# Fitting an antibody to ribosomal protein L19

How can one binding surface suit greasy side chains, exposed backbone and charges of both signs? This site on ribosomal protein L19 from Spiralia presents them side by side, and every polar group that a binder buries needs a partner to replace the water it loses.

Target sequence: MSTLRLQKRLASKVLKCGKNKIWLDPNETNEIANANSRQNIRKLVKDGLIIRKPVKVPSRARVRKNAEARRKGRHMGHGKRKGS

Starting antibody Fv: VH: EVQLVESGGGLIQPGGSLRLSCAASGLTVGYNHMHWVRQAPGKGLEWVSVLHLLGDTDYADSVKGRFTISRNNSKNTLYLQMNSLRAEDTAIYYCARRLPQYLDSWGQGTLVTVSS VL: DIQMTQSPSSVSASVGDRVTITCRASQGNVYKLAWYQQKPGKAPQLLIYAASNLQSGVPPRFSGSGSGTDFTLTITSLQPEDFASYYCQQKDSDSRFTFGGGTKVEIK

HC and LC mark the binder's heavy and light chains, each numbered sequentially rather than by an antibody scheme. Every design is compared with the parent sequence, the best one so far. All structures and binding effects here come from computational prediction, not laboratory measurement.

## HC L53Q

If we swap in HC L53Q, does the binder hold the target any differently?

Prediction: Not really; modelled binding is about the same, and the parent sequence stays. In CDR-H2, leucine rests against target L15 and V45, whereas glutamine only grazes them and R52. The pose shifts and HC P100 leaves target I51, so these contacts seem dispensable here.

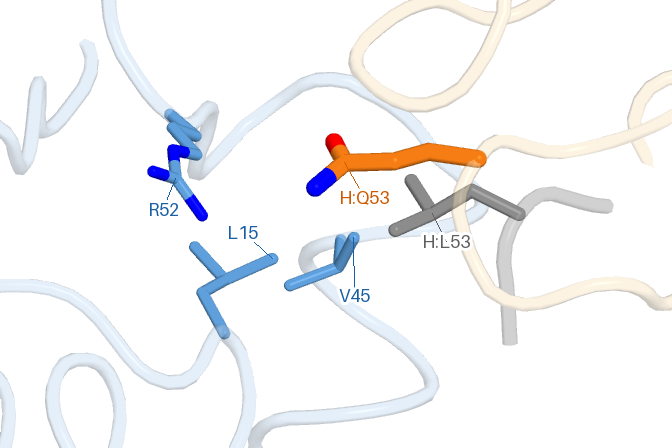
HC L53Q is shown with the old side chain gray, the new one orange, and target L15, V45 and R52 blue. Only one of the repeated predictions is pictured each time, with dashes for its possible hydrogen bonds; the description keeps to bonds found in a majority of the models.

## LC S95G

How, does LC S95G change binding?

Prediction: It boosts computed binding and joins the parent sequence. This CDR-L3 position gives up its hydrogen bond to the target K46 backbone, and LC S93 and D94 release target K43. In the shifted pose, LC Y31 meets target D47 and hydrogen-bonds to it. Glycine's flexibility may let the loop settle more comfortably.

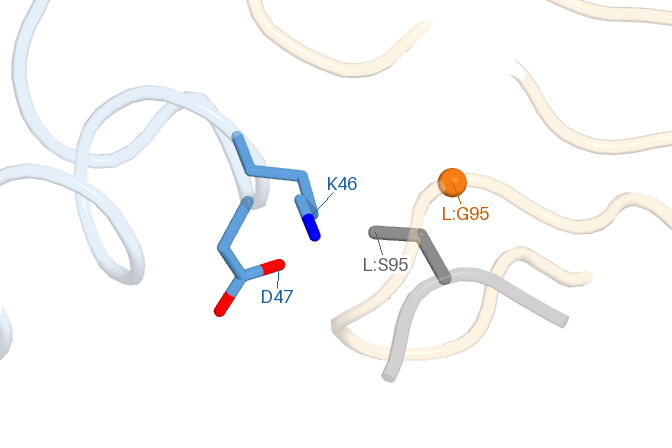
LC S95G appears with target K46 and D47.

## HC L99G + HC P100L

Could HC L99G + HC P100L give the binder a tighter hold?

Prediction: No, a far looser hold is expected. Both CDR-H3 positions keep their partners: 99 brushes target I51, and 100 lies against W23 and I51. The pose shifts and LC Y31 loses its packing against target D47, which hardly explains so large a drop. Altered loop shape may contribute.

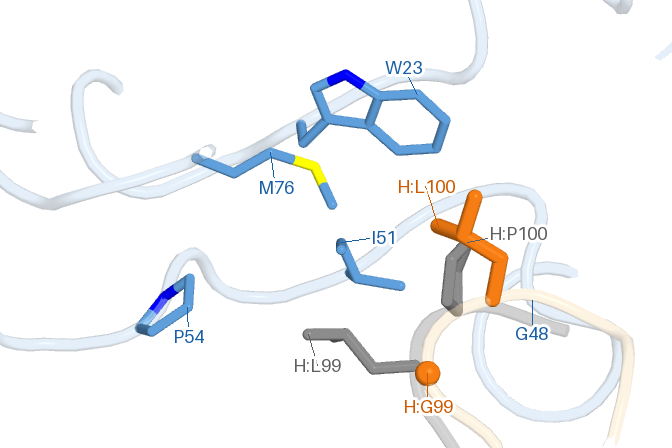
HC L99G + HC P100L appears with target W23, G48, I51 and P54.

## HC L54E + LC K91R

With HC L54E + LC K91R, does the binder hold on any differently?

Prediction: Yes, it loses much of its modelled hold, and no reliable pose emerges. In the parent sequence, HC L54 nestles against target V14, R42 and V45, while LC K91 bonds to both the backbone and carboxylate of target D47. Burying an acid in a largely greasy patch could be costly, as could arginine's different geometry.

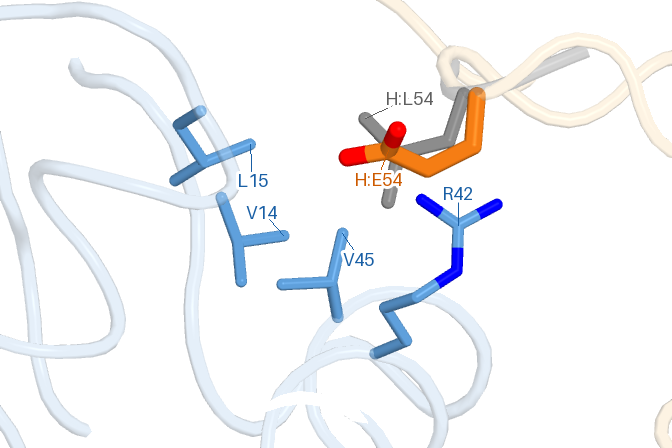
HC L54E is overlaid on the parent pose near target V14, L15, R42 and V45.

## HC Y31R + HC R98I

What does HC Y31R + HC R98I do to binding?

Prediction: It sharply erodes computed binding, leaving the pose uncertain. HC Y31 in CDR-H1 leans on target R52, which an arginine might repel. HC R98 in CDR-H3 hydrogen-bonds to the target K46 backbone, which isoleucine's side chain cannot do. Either mutation could be responsible.

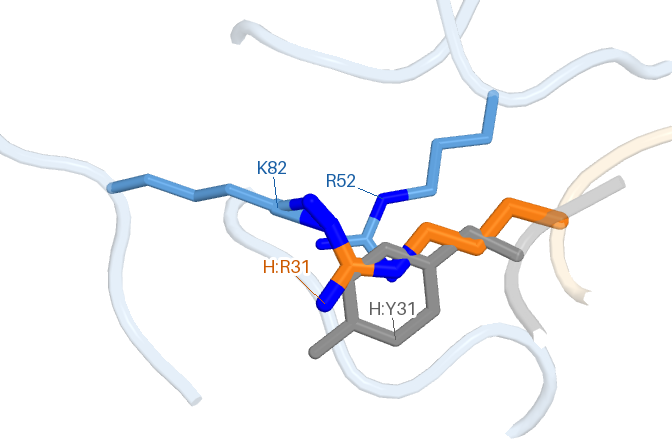
HC Y31R is drawn with target R52 and K82.

## HC L99G + LC K32G

Could HC L99G + LC K32G tighten the grip?

Prediction: No, the expected grip is far looser, with no dependable pose. HC L99 only skims target I51, but LC K32 in CDR-L1 forms a salt bridge with target E28. Losing that charge pair or loosening two loops with glycine may be the cause.

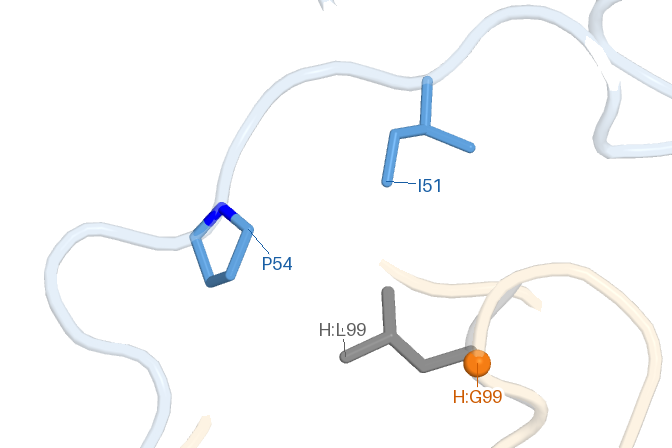
HC L99G is overlaid on the parent pose beside target I51 and P54.

## LC Y31N

Does swapping in LC Y31N alter the binder's hold?

Prediction: Not really; the modelled hold is similar, and tyrosine stays. This CDR-L1 tyrosine touches and hydrogen-bonds to target D47, while asparagine, in a shifted pose, just reaches target E28. The tyrosine's contacts therefore appear optional.

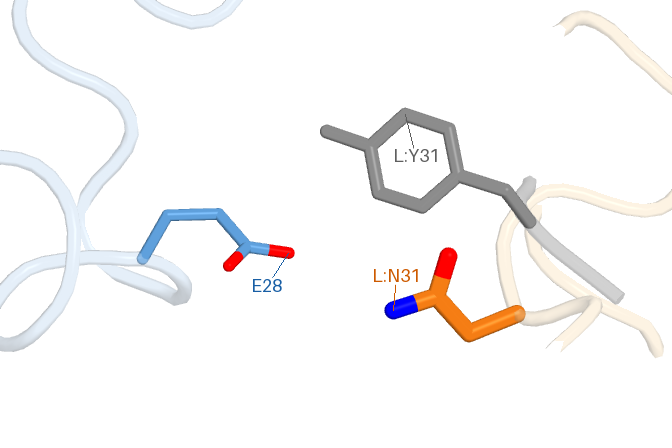
LC Y31N is shown near target E28, with the old binder laid onto the new pose.

## HC H33Y

Briefly, how does HC H33Y affect binding?

Prediction: It erodes computed binding. In CDR-H1, tyrosine keeps histidine's hydrogen bond to the target V45 backbone and its contact with V45, but trades K46 for G48 and I51. As the pose moves, HC D58 gains a salt bridge to target K46 and HC L99 meets target P54, while HC D56 and LC Y31 lose packing against target K46 and D47, respectively. The larger ring may push the binder into a poorer fit.

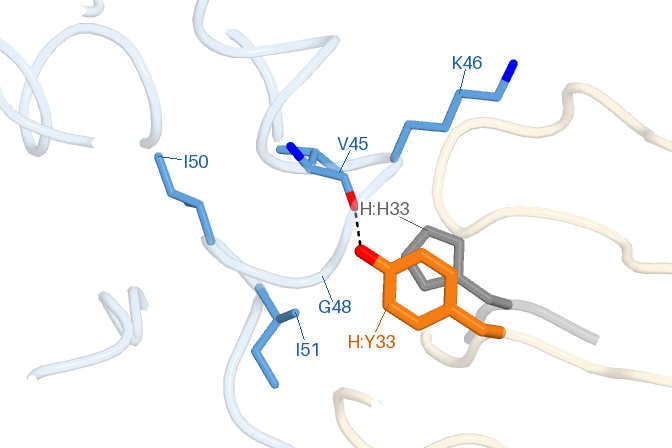
HC H33Y appears among target V45, K46, G48 and I51.

## HC Y31S + HC H52G

Could HC Y31S + HC H52G make the hold firmer?

Prediction: No, a much looser hold is expected, and the pose is unresolved. In the parent sequence, HC Y31 lies against target R52, and HC H52 in CDR-H2 against target K46. Small residues probably cannot cover these long side chains as the rings do, though the two effects cannot be separated.

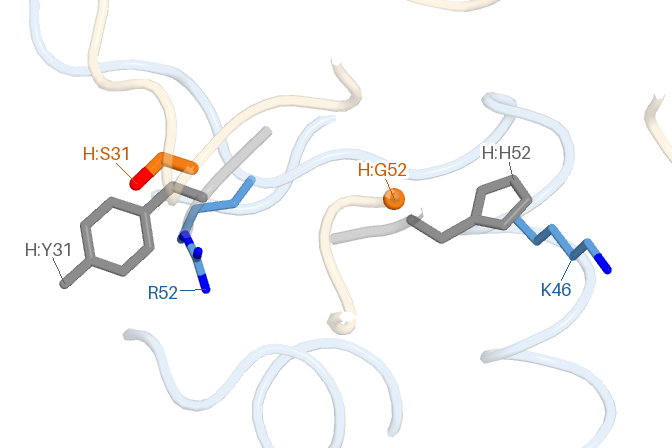
HC Y31S + HC H52G is drawn with target K46 and R52.

## HC G26L

If we introduce HC G26L, does the hold change?

Prediction: Not really; modelled binding is much as before, and glycine stays. Although the pose shifts, neither residue at this CDR-H1 position makes lasting contact with the target, so the added hydrophobic surface seems to go unused.

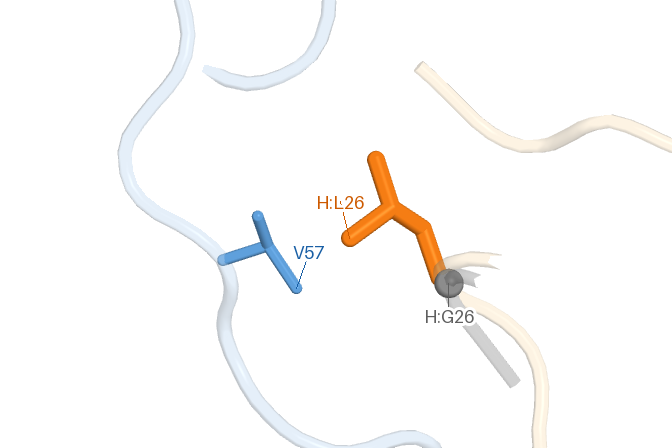
HC G26L is shown with target V57.

## HC D56G

How does HC D56G change binding to the target?

Prediction: It severely erodes computed binding, and no trustworthy pose remains. This CDR-H2 aspartate sits against target K46 and forms a salt bridge with it. Because the mutation comes alone, it suggests that the charge pair matters, although glycine may also loosen the loop.

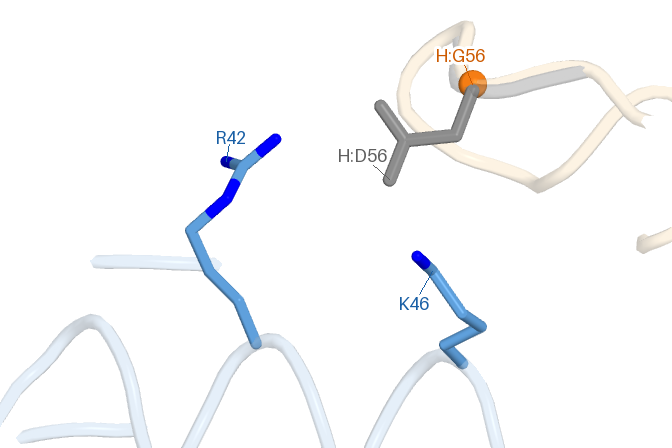
HC D56G is overlaid on the parent pose near target R42 and K46.

## HC L53F

Could HC L53F strengthen the binder's hold?

Prediction: No, the expected hold is looser. Leucine contacts target L15, and phenylalanine keeps that contact while adding target R52, so the contacts do not explain the loss. Since glutamine is tolerated here in the starting design, the rigid ring may simply fit awkwardly.

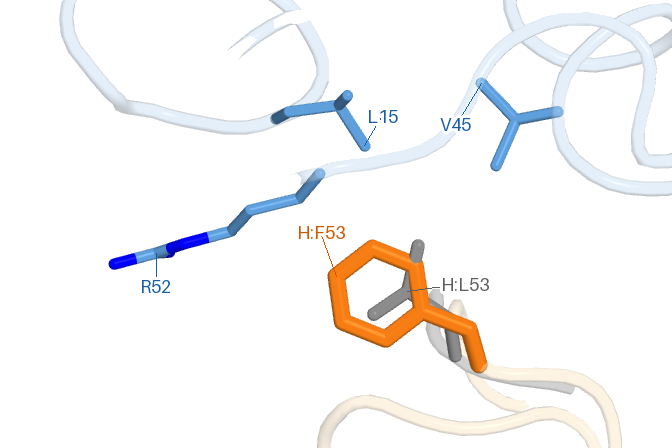
HC L53F appears with target L15, V45 and R52.

## LC Y49D

With LC Y49D in place, does the binder grip any differently?

Prediction: Not really; the modelled grip is similar, and the mutation is left behind. The pose shifts, but neither tyrosine nor aspartate at this framework position steadily engages the target. An added acid apparently gains little without a settled partner.

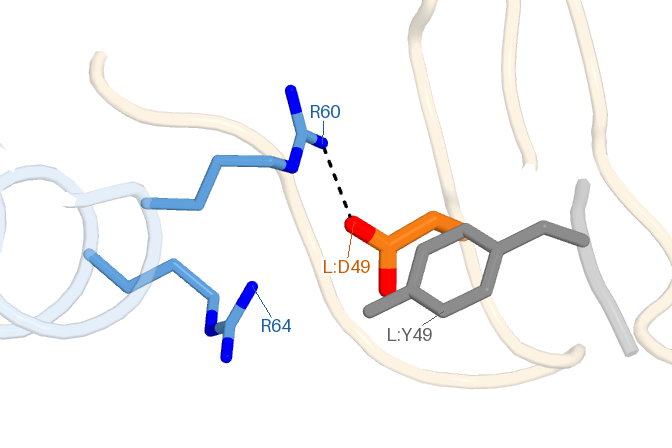
LC Y49D is drawn with target R60 and R64.

## HC P100A

In short, what does HC P100A do to binding?

Prediction: It boosts computed binding and enters the parent sequence. Proline presses against target W23 and I51, whereas alanine only grazes D47, G48 and I51. In the new pose, LC Y31 moves from target D47 to E28, and HC Q101 loses packing against target G48. These contacts offer no clear explanation, but removing proline's ring may let CDR-H3 relax.

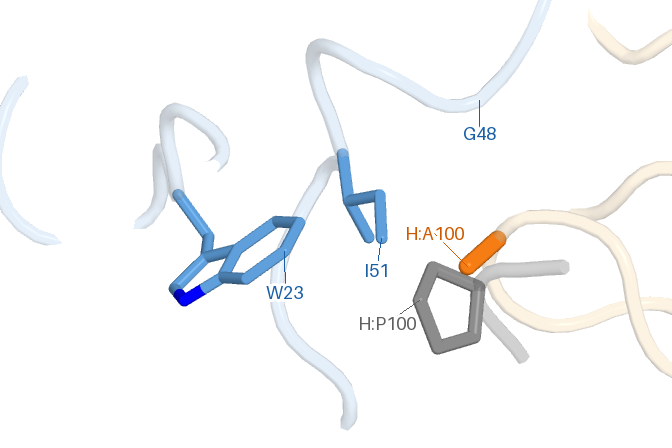
HC P100A appears beside target W23, G48 and I51.

## HC Y31N + HC R97P

Could HC Y31N + HC R97P give a tighter hold?

Prediction: Yes, a tighter hold is expected, and both mutations join the parent sequence. Like tyrosine, asparagine rests against target R52, but it adds hydrogen bonds to that residue's backbone and side chain. The HC G30 backbone bonds to target R52 too.

As the pose shifts, HC A100 settles onto target I51 and LC S93 onto target D47, while HC L53 and L54 leave target L15 and V14, respectively. HC position 97 has no steady target contact before or after, yet proline could reshape CDR-H3, so neither mutation earns sole credit.

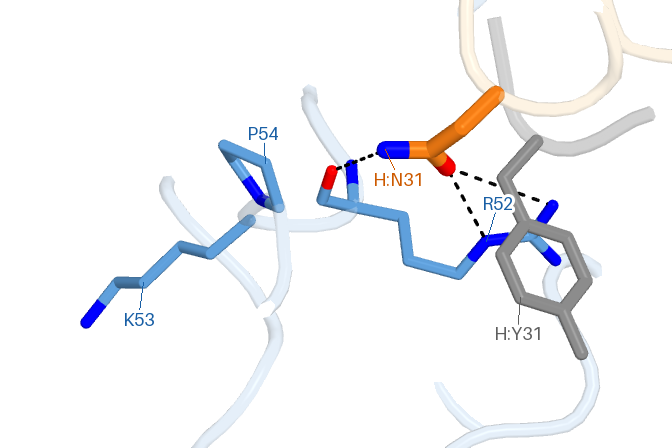
HC Y31N is shown with target R52, K53 and P54.

## HC Q101N

If we swap in HC Q101N, is the hold any different?

Prediction: Yes, the modelled hold is far weaker, with no credible pose. This CDR-H3 glutamine hydrogen-bonds to the backbone of target D47 and G48. Asparagine carries the same amide on a side chain one carbon shorter and probably cannot reach as well.

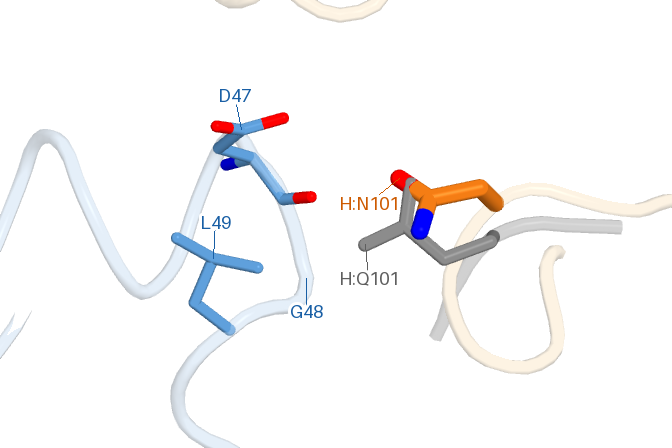
HC Q101N is overlaid on the parent pose by target D47, G48 and L49.

## LC K91P

How does LC K91P affect binding?

Prediction: It erodes computed binding. Proline in CDR-L3 gives up lysine's salt bridge to target D47 and hydrogen bond to its backbone. The shifted pose lets LC S93 bond to target K43 and LC D94 make a backbone hydrogen bond to target D47, but it brings those two acids close. HC H33, L54 and L99 also lose some packing. The lysine likely both anchors the loop and balances charge.

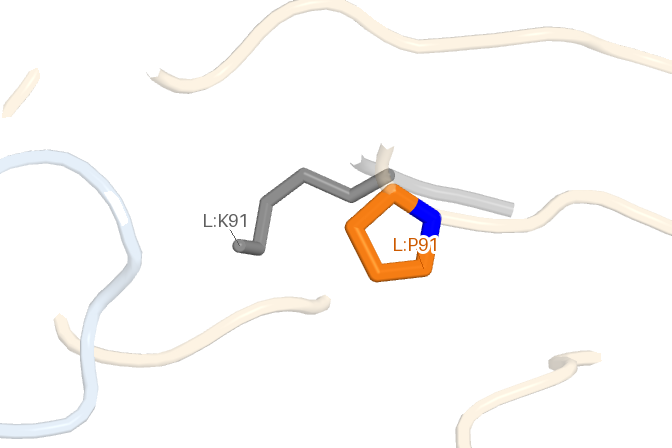
LC K91P is shown with the old binder laid onto the new pose and no target residue near enough to draw.

## HC L54Y + HC D56E

Could HC L54Y + HC D56E secure a tighter grip?

Prediction: No, a far looser grip is expected, and the pose is undetermined. HC L54 fits against target R42 and V45, and HC D56 pairs with target K46. Tyrosine adds bulk, while glutamate keeps the charge but extends it farther. Either might disturb a closely fitted CDR-H2.

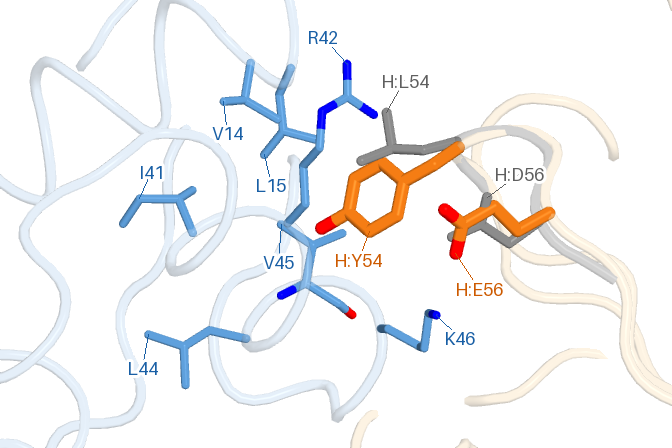
HC L54Y + HC D56E is overlaid on the parent pose near target V14, R42, V45 and K46.

## What this target wants from a binder

The best design carries HC Y31N + HC R97P + HC P100A + LC S95G. It is predicted to bind far better than the starting antibody, and its interface is modelled with confidence.

Final sequence: VH: EVQLVESGGGLIQPGGSLRLSCAASGLTVGNNHMHWVRQAPGKGLEWVSVLHLLGDTDYADSVKGRFTISRNNSKNTLYLQMNSLRAEDTAIYYCAPRLAQYLDSWGQGTLVTVSS VL: DIQMTQSPSSVSASVGDRVTITCRASQGNVYKLAWYQQKPGKAPQLLIYAASNLQSGVPPRFSGSGSGTDFTLTITSLQPEDFASYYCQQKDSDGRFTFGGGTKVEIK

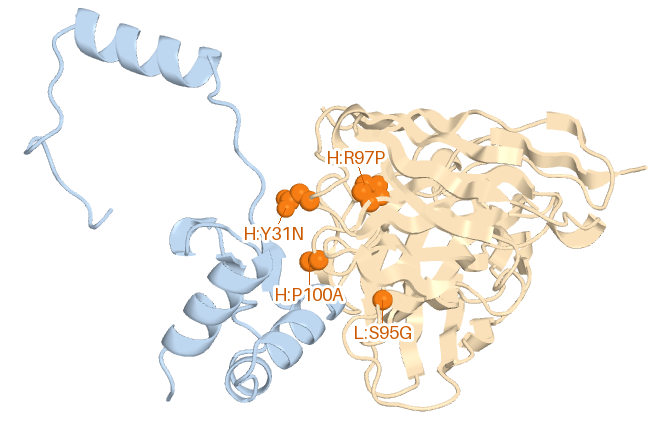
The whole final complex shows the target in pale blue, the binder in pale orange, and side chains that differ from the start as orange spheres.

The predictions favor matched charges: aspartate at HC 56 for target K46 and lysine at LC 91 for target D47. Lysine at LC 32 pairs with target D25 and E28, though its role is tested only in a double mutation. They also favor polar side chains that reach the target's backbone, with HC H33 at V45, HC R98 at K46 and especially HC Q101 at D47 and G48.

Around these bonds, the models favor moderate size. Leucines at HC 53 and 54 cover target V45, HC H52 lies along target K46, and HC L99 covers target I51 and P54. Alanine at HC 100 and glycine at LC 95 each improve predicted binding despite making less contact themselves. Asparagine at HC 31, facing target R52, is favored in combination with proline at HC 97.

The predictions argue against larger rings at HC 33 and 53, a shorter amide at HC 101, and stripping the charge from HC 56 or LC 91. Every pair that replaces HC L54 or L99 also fares badly in the models, although neither position is tested alone.